# Designing an antibody Fv against an AraC family ligand-binding domain

The target comes from a gammaproteobacterial protein with an AraC family ligand-binding domain: YPFDLEFIAGLTQCEKGNYLDSIVDRQQGMHGYMLQLTTFGRGSVFDGKHDFTAHRGQLLLFTPNAVQHYHRHPESQYWHYKWVYFLPNPK

The starting design pairs two antibody variable domains: VH: QVQLQQPGAELVKPGASVKLSCKASGYTFTSNIMHWVKQRPGRGLEWIGRINPYYIYTKYNEKFKSKATLTVDKPSSTAYMQLSSLTSEDSAVYYCARDPRSPIGINMYWGQGTTLTVSS VL: QAVVTQESALTTSPGETVTLTCRSSTGAVTIGHFPNWVQEKPDHLFTGLIGGFFVRTPGVPARFSGSLIGDKAALTITGAQTEDEAIYFCALLINDDLVFGGGTKLTVL

Backbone model:
């Protein structure tokens, strides 16, 4: 796990060709929860079984160790999302 | 365990080209960006460029655009940097650095570097 | 071309808190520049310390923290130790390019 903090929030502004325009591929996921809100453009997401599109206004919840496989949708110039990451209850 | 294996040293003549390698293991090569960095004594660090192995996107520091060419070989999980028309100014230590591209952005894991000596 | 500027040298003592700064010629440093910090120890040993959003690289001691202070990025070492004597580089993503600062030599006496 790359995080020692209980709570981190951020913003990813992926645009075709920029630094953030890369694939996220975490087969074993992360230790905590990740909640993402798409604010602009579209994302392509694979949850381990199905492919689907993340549209503006949609929330994605990644539970601990859930597969994280996503990138900007090929037909979209952008994929912007706000996100929060937080650890499970310490118990 | 993440490892980036670079040759320790290369000795080449002025005017030649060299292709420096960086063999990666312990992670999914295609879902991580590879950066290349130059270090000369007393000159700090200079970012040369990056390659995204999934899309084969490259981005170069303008200073190195005509000097360096970044490529990858996906089956061997190896990144390469070719340096052309070598001069003494190219004598330096060259690092590859893996960037796992995460929600947190840049978080680099460094190789041990290749010392390039350009000598007549 | 953007220039990233750091103190050239700082001196501290074991147990003291020291703060290194990182300034951009293009204006205030923001989270969108993904400030990140790298430690160089003797024999070209480079270790990533702090990544974007000020997250510590796994295995990095908790005494290292990243933040923004005014218009600069900052690396704070709370309770410096003698093994923290090293050169510290910051890097910023500016106009989609990674730009390194000149490095700060930290001496711990």
């Amino acid at each position: 796990y790359p995080f020692d903090l209980e709570f981190i929030a951020g913003l990813t502004q992926c645009e075709k060709g920029n630094y953030l325009d890369s694939i996220v591929d975490r087969q074993q996921g992360m230790h905590g929860y990740m909640l993402q809100l798409t604010t602009f453009g579209r994302g392509s997401v694979f949850d381990g079984k199905h492919d689907f599109t993340a549209h503006r206004g949609q929330l994605l919840l990644f539970t601990p160790n859930a597969v994280q496989h996503y990138h900007r949708h090929p037909e979209s110039q952008y994929w912007h999302y706000k996100w929060v990451y937080f650890l499970p209850n310490p118990k | 365990q993440v490892q980036l294996q670079q040759p320790g040293a290369e000795l080449v003549k002025p005017g030649a080209s060299v292709k420096l390698s960086c063999k990666a293991s312990g992670y999914t090569f295609t879902s991580n960006i590879m950066h290349w960095v130059k270090q000369r004594p007393g000159r700090g660090l200079e970012w040369i460029g990056r390659i995204n192995p999934y899309y084969i996107y490259t981005k170069y520091n303008e200073k190195f655009k005509s000097k360096a060419t970044l490529t990858v070989d996906k089956p061997s999980s190896t990144a390469y940097m070719q340096l052309s028309s070598l001069t003494s100014e190219d004598s330096a230590v060259y690092y590859c650095a893996r960037d796992p591209r995460s929600p947190i952005g840049i978080n680099m894991y460094w190789g041990q570097g290749t010392t390039l000596t350009v000598s007549s | 071309q953007a220039v990233v500027t750091q103190e050239s040298a700082l001196t501290t003592s074991p147990g003291e808190t020291v703060t290194l700064t990182c300034r951009s010629s293009t204006g205030a440093v923001t989270i969108g520049h993904f400030p990140n910090w790298v430690q160089e120890k003797p024999d070209h040993l480079f270790t990533g310390l702090i990544g974007g959003f000020f997250v510590r690289t796994p295995g990095v001691p908790a005494r290292f923290s990243g933040s923004l202070i005014g218009d600069k990025a900052a690396l704070t070492i709370t309770g410096a130790q003698t093994e923290d004597e090293a050169i510290y580089f910051c890097a910023l993503l500016i106009n989609d390019d990674l730009v390194f600062g000149g490095g700060t030599k930290l001496t711990v006496l």

Numbering runs sequentially along each chain. All structures are computed rather than measured, so every effect on binding is a prediction.

The site combines a target loop, Lys16 to Ile23, with strands bearing Ile8, His71 and Trp83. Initially, both antibody chains surround the target's Tyr19, heavy-chain CDR-H2 lies along its Asp21 and Ile23, and CDR-H3 and light-chain CDR-L2 meet at its Trp83.

## 1. Heavy-chain Tyr55Trp

Once Tyr55Trp is in the sequence, predicted affinity is higher. The CDR-H2 tyrosine only packs against target Asp21. Tryptophan also hydrogen-bonds to that residue's side chain and backbone and reaches target His71 and Pro74, while heavy-chain Tyr54 gains a bond to His71. The larger ring and its NH donor probably outweigh a lost salt bridge between light-chain Arg56 and target Asp4. The edit is kept.

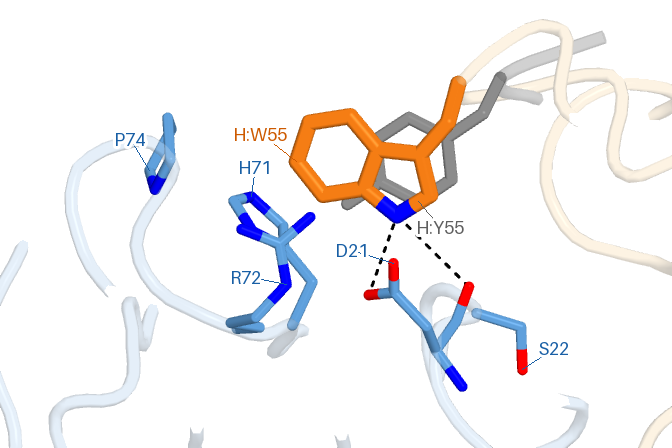
Heavy-chain Tyr55Trp, old side chain gray and new orange, with target Asp21, His71 and Pro74 in blue. Only one of the repeated predictions is pictured each time, with dashes for its possible hydrogen bonds; only those that persist from model to model count as bonds in the text.

## 2. Heavy-chain Trp55Tyr and Ile104Val; light-chain Asp96Leu

Carrying these edits, the binder is predicted to bind far worse than the best design so far. No reliable pose emerges, so the new contacts are unknown. Undoing the tryptophan and replacing the polar light-chain Asp96 beside target Asn18 are both plausible costs.

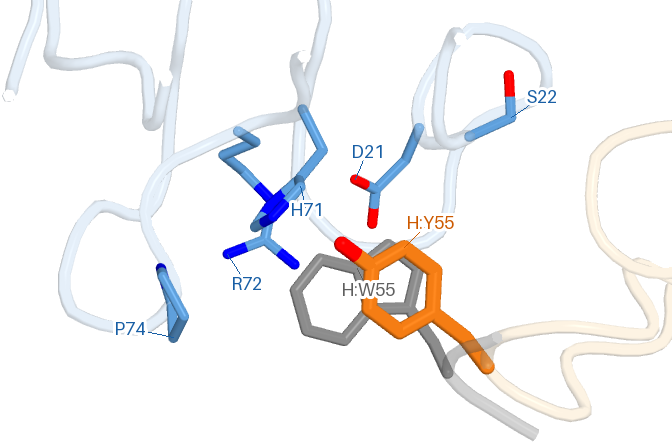
Heavy-chain Trp55Tyr with target Asp21, His71 and Pro74.

## 3. Heavy-chain Tyr54His; light-chain Phe34Trp and Phe54Thr

Should these edits be adopted, the target is expected to be held far more weakly. Heavy-chain His54 keeps target Ile23 but loses His71, and light-chain Phe53 leaves target Trp83. Light-chain Trp34 still covers target Tyr19 and Leu20, and light-chain position 54 has no lasting contact either way. The lost aromatic packing may contribute.

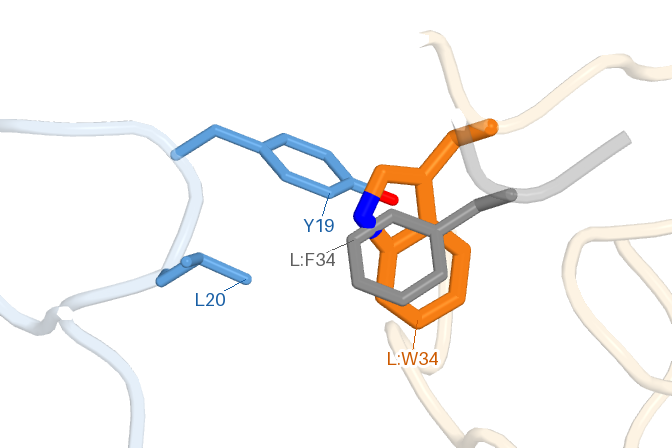
Light-chain Phe34Trp with target Tyr19 and Leu20.

## 4. Heavy-chain Ser102Ala and Ile104Val; light-chain Phe53Tyr

These edits alter CDR-H3 and CDR-L2, and the modeled grip tightens. Light-chain Tyr53 retains target Ile8 and Trp83 and adds Gly10, whose lack of a side chain may leave room for the hydroxyl. Heavy-chain Val104 packs against Trp83 as isoleucine does, and position 102 makes no consistent contact. The credit cannot be divided, and all three are kept.

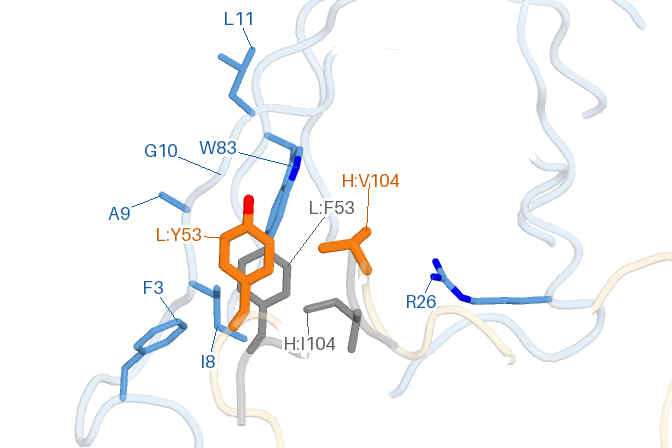
Light-chain Phe53Tyr and heavy-chain Ile104Val with target Ile8, Gly10 and Trp83.

## 5. Heavy-chain Tyr54Arg and Gly105Leu; light-chain Phe34Leu and Leu93Met

If these edits are introduced, the predicted verdict for binding is impairment. Heavy-chain Arg54 only grazes target Ile23 and His71, and neighboring Trp55 loses its bonds to target Asp21. Heavy-chain position 105 gives up a backbone bond to target Tyr19. Light-chain Met93 and Leu34 both touch Tyr19, but Leu34 misses target Leu20. Flexible or smaller side chains may substitute poorly for the two rings.

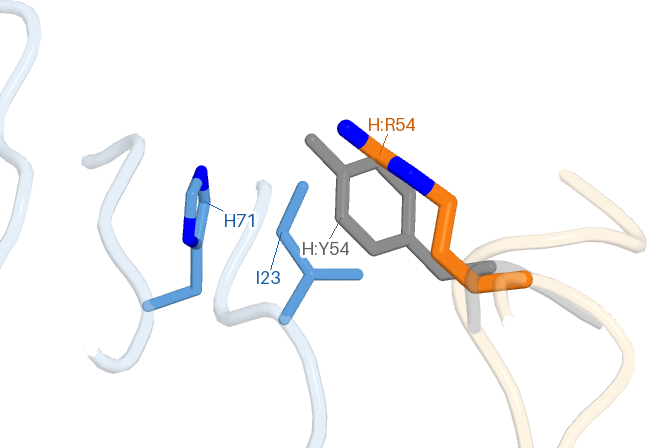
Heavy-chain Tyr54Arg with target Ile23 and His71.

## 6. Light-chain Leu93Ile

Benchmarked against the best design so far, the Leu93Ile variant ranks about equally for predicted binding. Either isomer in CDR-L3 packs against target Tyr19, suggesting that branching matters little here. A hydrogen bond from heavy-chain Ser31 to target Asp25 disappears without evident cost. Leucine stays.

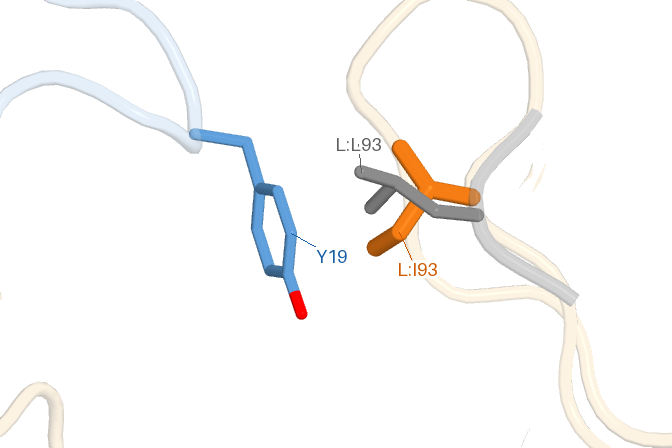
Light-chain Leu93Ile with target Tyr19.

## 7. Light-chain Asp96Thr

With Asp96Thr in the sequence, computed affinity is lower. This CDR-L3 aspartate packs against target Asn18 and hydrogen-bonds to the backbone of Tyr19, whereas threonine sustains neither contact. A carboxylate is a good acceptor for a backbone NH, and the shorter-reaching hydroxyl probably cannot replace it. The heavy-chain Ser31 bond also goes, but variant 6 tolerates that.

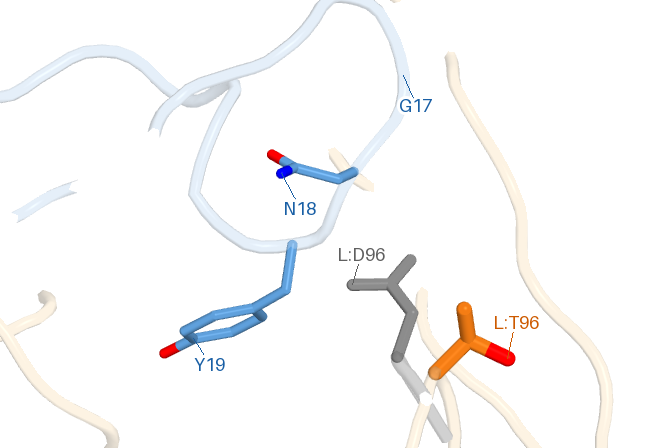
Light-chain Asp96Thr with target Asn18 and Tyr19.

## 8. Heavy-chain Ile33Val and Asn52His; light-chain Tyr53Phe

Carrying these edits, the binder is impaired in modeled binding. Heavy-chain Val33 scarcely reaches target Tyr19 and Ser22, both touched by isoleucine. Heavy-chain His52 preserves the bond to the target's Asp21 backbone and adds packing on Tyr19. Light-chain Phe53 keeps target Gly10 and Trp83 but loses Ile8. Thinner packing is a possible cause.

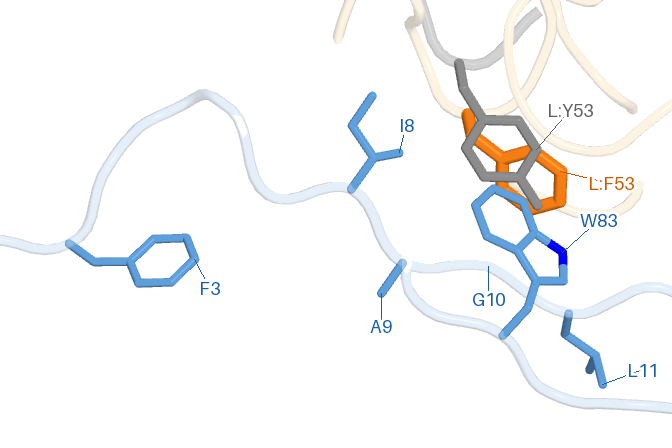
Light-chain Tyr53Phe with target Ile8, Gly10 and Trp83.

## 9. Heavy-chain Tyr57Phe, Arg101Lys and Val104Ile; light-chain Arg56Ile

Should these edits be adopted, the target is predicted to be held about equally tightly. Heavy-chain Phe57 still lies against target Lys16 and Gly17, and Ile104 against target Trp83. Light-chain position 56 loses only a marginal contact. Heavy-chain Lys101 forfeits arginine's bonds to target Leu20 and Ser22, perhaps offset by heavy-chain Pro103 reaching Trp83. None is kept.

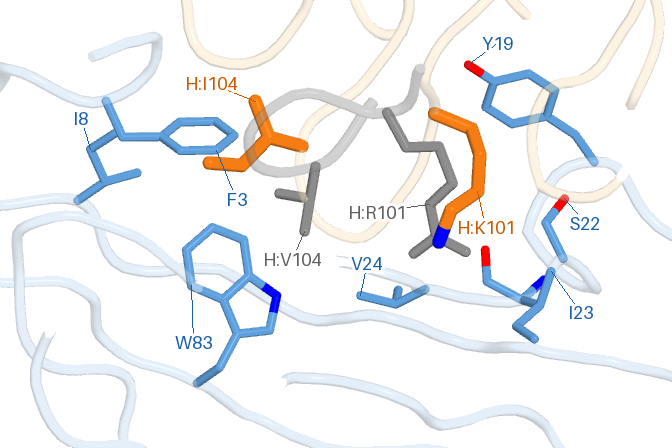
Heavy-chain Arg101Lys and Val104Ile with target Tyr19, Ser22 and Trp83.

## 10. Light-chain Phe34Arg, Phe54Met, Val55Ile and Asp96Tyr

These edits alter the light chain, and the predicted grip loosens greatly. Arg34 only brushes target Tyr19 and Leu20. Light-chain Tyr96 packs against both but lacks the aspartate's backbone bond, while Met54 and Ile55 lose touch with target Pro2. Added bulk apparently cannot replace the original ring and acceptor.

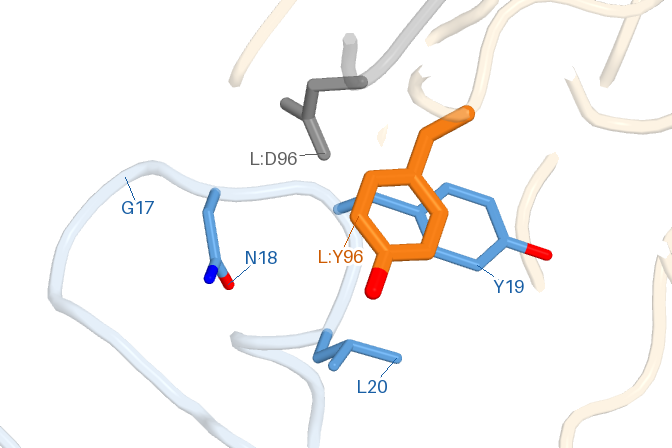
Light-chain Asp96Tyr with target Asn18, Tyr19 and Leu20.

## 11. Heavy-chain Ile106Val

If Ile106Val is introduced, the computed verdict for binding is essentially no change. This CDR-H3 position loses its packing and backbone bond with target Tyr19, while heavy-chain Pro103 gains target Trp83. The changes may cancel, or the lost contacts may contribute little. Isoleucine stays.

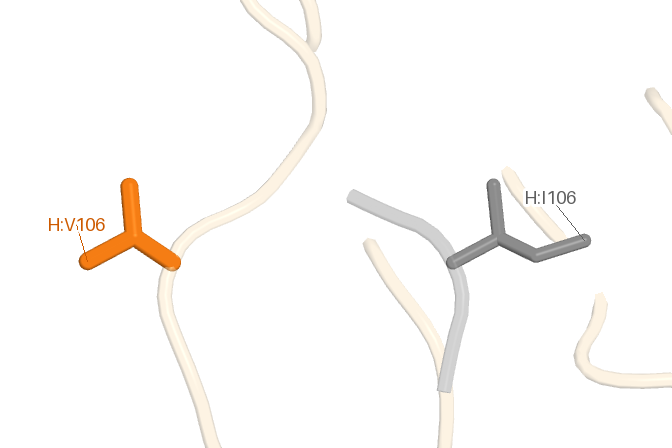
Heavy-chain Ile106Val, with the old binder overlaid on the new pose and no target residue near enough to draw.

## 12. Heavy-chain Arg50Glu and Tyr54Phe; light-chain Arg56Glu

Against the best design so far, this variant ranks lower for predicted binding. The pose shifts, and light-chain Glu56 hydrogen-bonds to target Tyr85 and the His31 backbone. Heavy-chain Phe54 keeps its packing but cannot bond to target His71. Heavy-chain Glu50 and Ile33 lose target Tyr19, and Asp99 loses its bond to it. The new bonds seemingly do not repay the disruption around Tyr19.

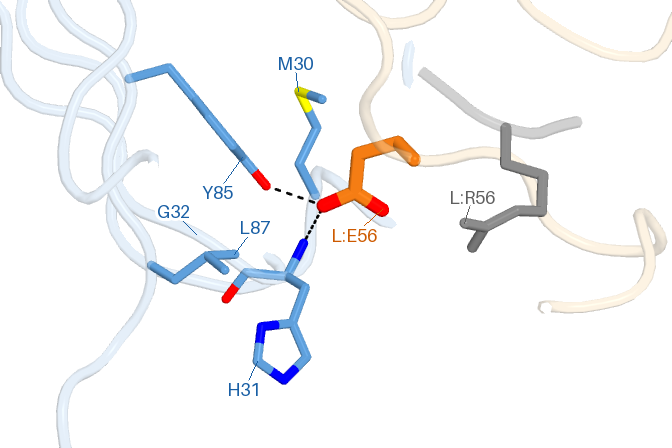
Light-chain Arg56Glu with target Met30, His31 and Tyr85, the old binder overlaid on the new pose.

## 13. Heavy-chain Tyr54Thr and Asp99Asn; light-chain Tyr53Asp

Once these edits are in place, expected affinity is far lower. Heavy-chain Thr54 loses target His71, and Asn99 keeps the bond to target Tyr19 without the packing. Light-chain Asp53 leaves target Gly10 and Trp83 and hardly touches Ile8. A small, charged side chain probably suits this hydrophobic patch poorly.

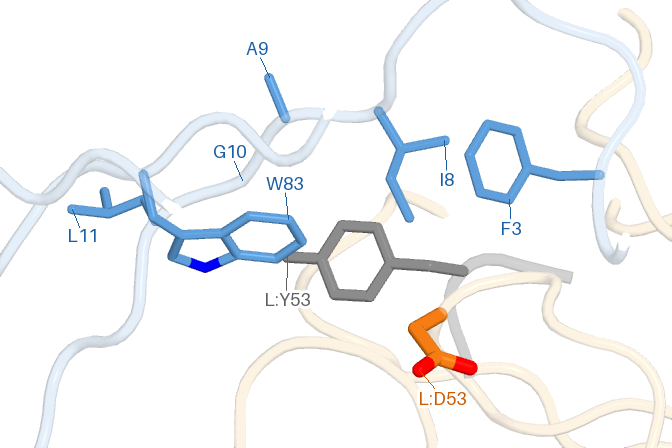
Light-chain Tyr53Asp with target Ile8, Gly10 and Trp83.

## 14. Heavy-chain Tyr54Phe, Tyr57Glu and Gly105Tyr; light-chain Leu93Ile

Carrying these edits, the binder is improved in predicted binding. Heavy-chain Phe54 packs against target Ile23 and His71, suggesting that the hydroxyl is dispensable. Heavy-chain Glu57 trades packing for a bond to the target's Gly17 backbone, despite the like charge of target Asp21 nearby. Heavy-chain Tyr105 loses glycine's backbone bond to target Tyr19 and only skims target Arg26 and Met30. Light-chain Ile93 stays on Tyr19, and heavy-chain Arg101 gains a bond to its backbone. The contacts single out no cause, and all four are kept.

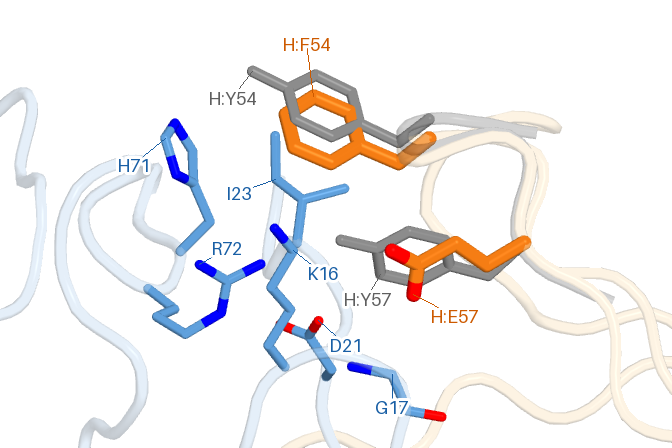
Heavy-chain Tyr57Glu and Tyr54Phe with target Gly17, Asp21, Ile23 and His71.

## 15. Heavy-chain Ser31Gly, His35Arg, Arg50Gly and Arg101Lys

Should these edits be adopted, the model has the target held far more weakly. Heavy-chain Gly31 nearly loses target Ile23, and Gly50 abandons target Tyr19, although Arg35 now packs there. Heavy-chain Lys101 bonds to Tyr19 but loses target Ser22. Since variant 9 tolerates this lysine, removing Arg50 is a stronger suspect, though unproven.

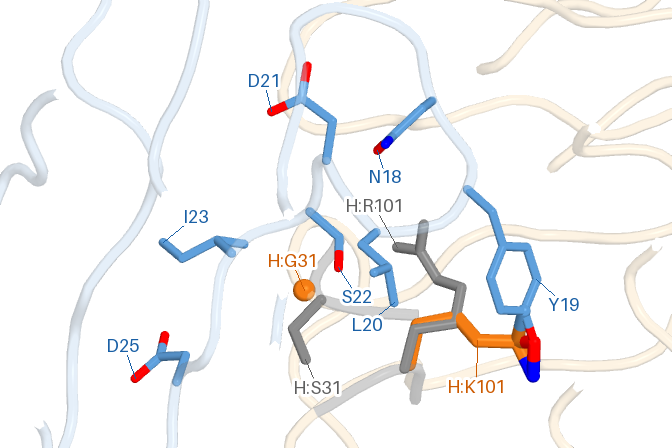
Heavy-chain Arg101Lys and Ser31Gly with target Tyr19, Ser22 and Ile23.

## 16. Heavy-chain Thr28Ser and Arg50Thr; light-chain Phe34Val

The binder is altered by these edits, and its computed grip loosens sharply. Heavy-chain Ser28 gains a bond to target Asp25, but Thr50 loses target Tyr19. Light-chain Val34 scarcely touches Tyr19 and misses target Leu20. Shortening both side chains probably opens the pocket around Tyr19.

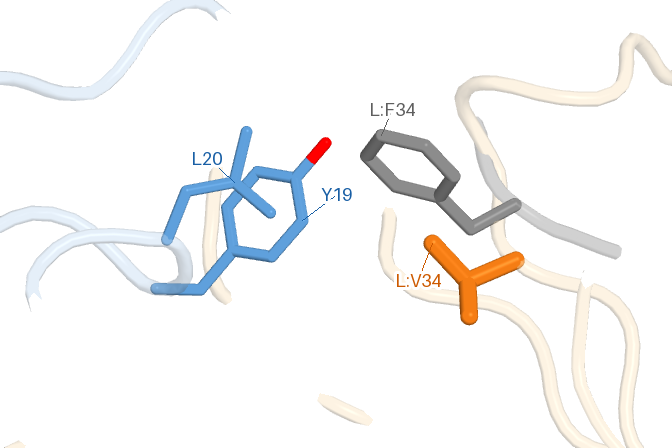
Light-chain Phe34Val with target Tyr19 and Leu20.

## What this target wants from a binder

Variant 14 is the best overall, predicted to bind far better than the start: VH: QVQLQQPGAELVKPGASVKLSCKASGYTFTSNIMHWVKQRPGRGLEWIGRINPFWIETKYNEKFKSKATLTVDKPSSTAYMQLSSLTSEDSAVYYCARDPRAPVYINMYWGQGTTLTVSS VL: QAVVTQESALTTSPGETVTLTCRSSTGAVTIGHFPNWVQEKPDHLFTGLIGGYFVRTPGVPARFSGSLIGDKAALTITGAQTEDEAIYFCALIINDDLVFGGGTKLTVL

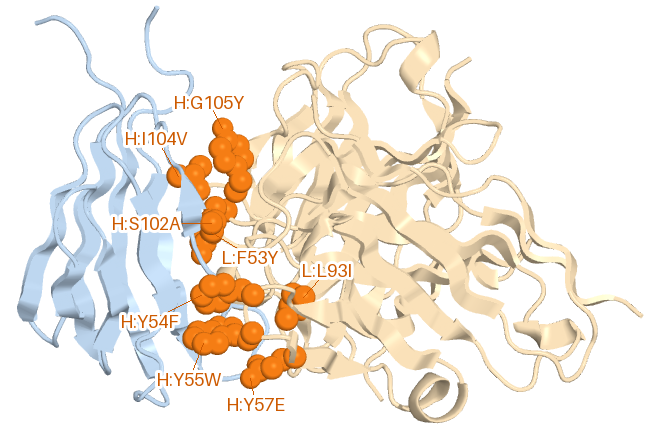
The final complex, target pale blue and binder pale orange, with side chains changed from the start as orange spheres.

The predictions favor enclosing target Tyr19 with heavy-chain Arg50, Asp99 and Arg101 and light-chain Phe34, Ile93 or Leu93, and Asp96. The aspartate at light-chain 96 is supported by a single edit. Every replacement of heavy-chain Arg50 or light-chain Phe34 accompanies weaker predicted binding, though always alongside other edits.

Around target Asp21, Ile23 and His71, they favor tryptophan at heavy-chain 55 and phenylalanine or tyrosine at 54. Over target Ile8 and Trp83, they favor tyrosine at light-chain 53 beside valine or isoleucine at heavy-chain 104.

They argue against shrinking these aromatic side chains or swapping them for charged ones, and against giving up the pocket around target Tyr19 for peripheral hydrogen bonds.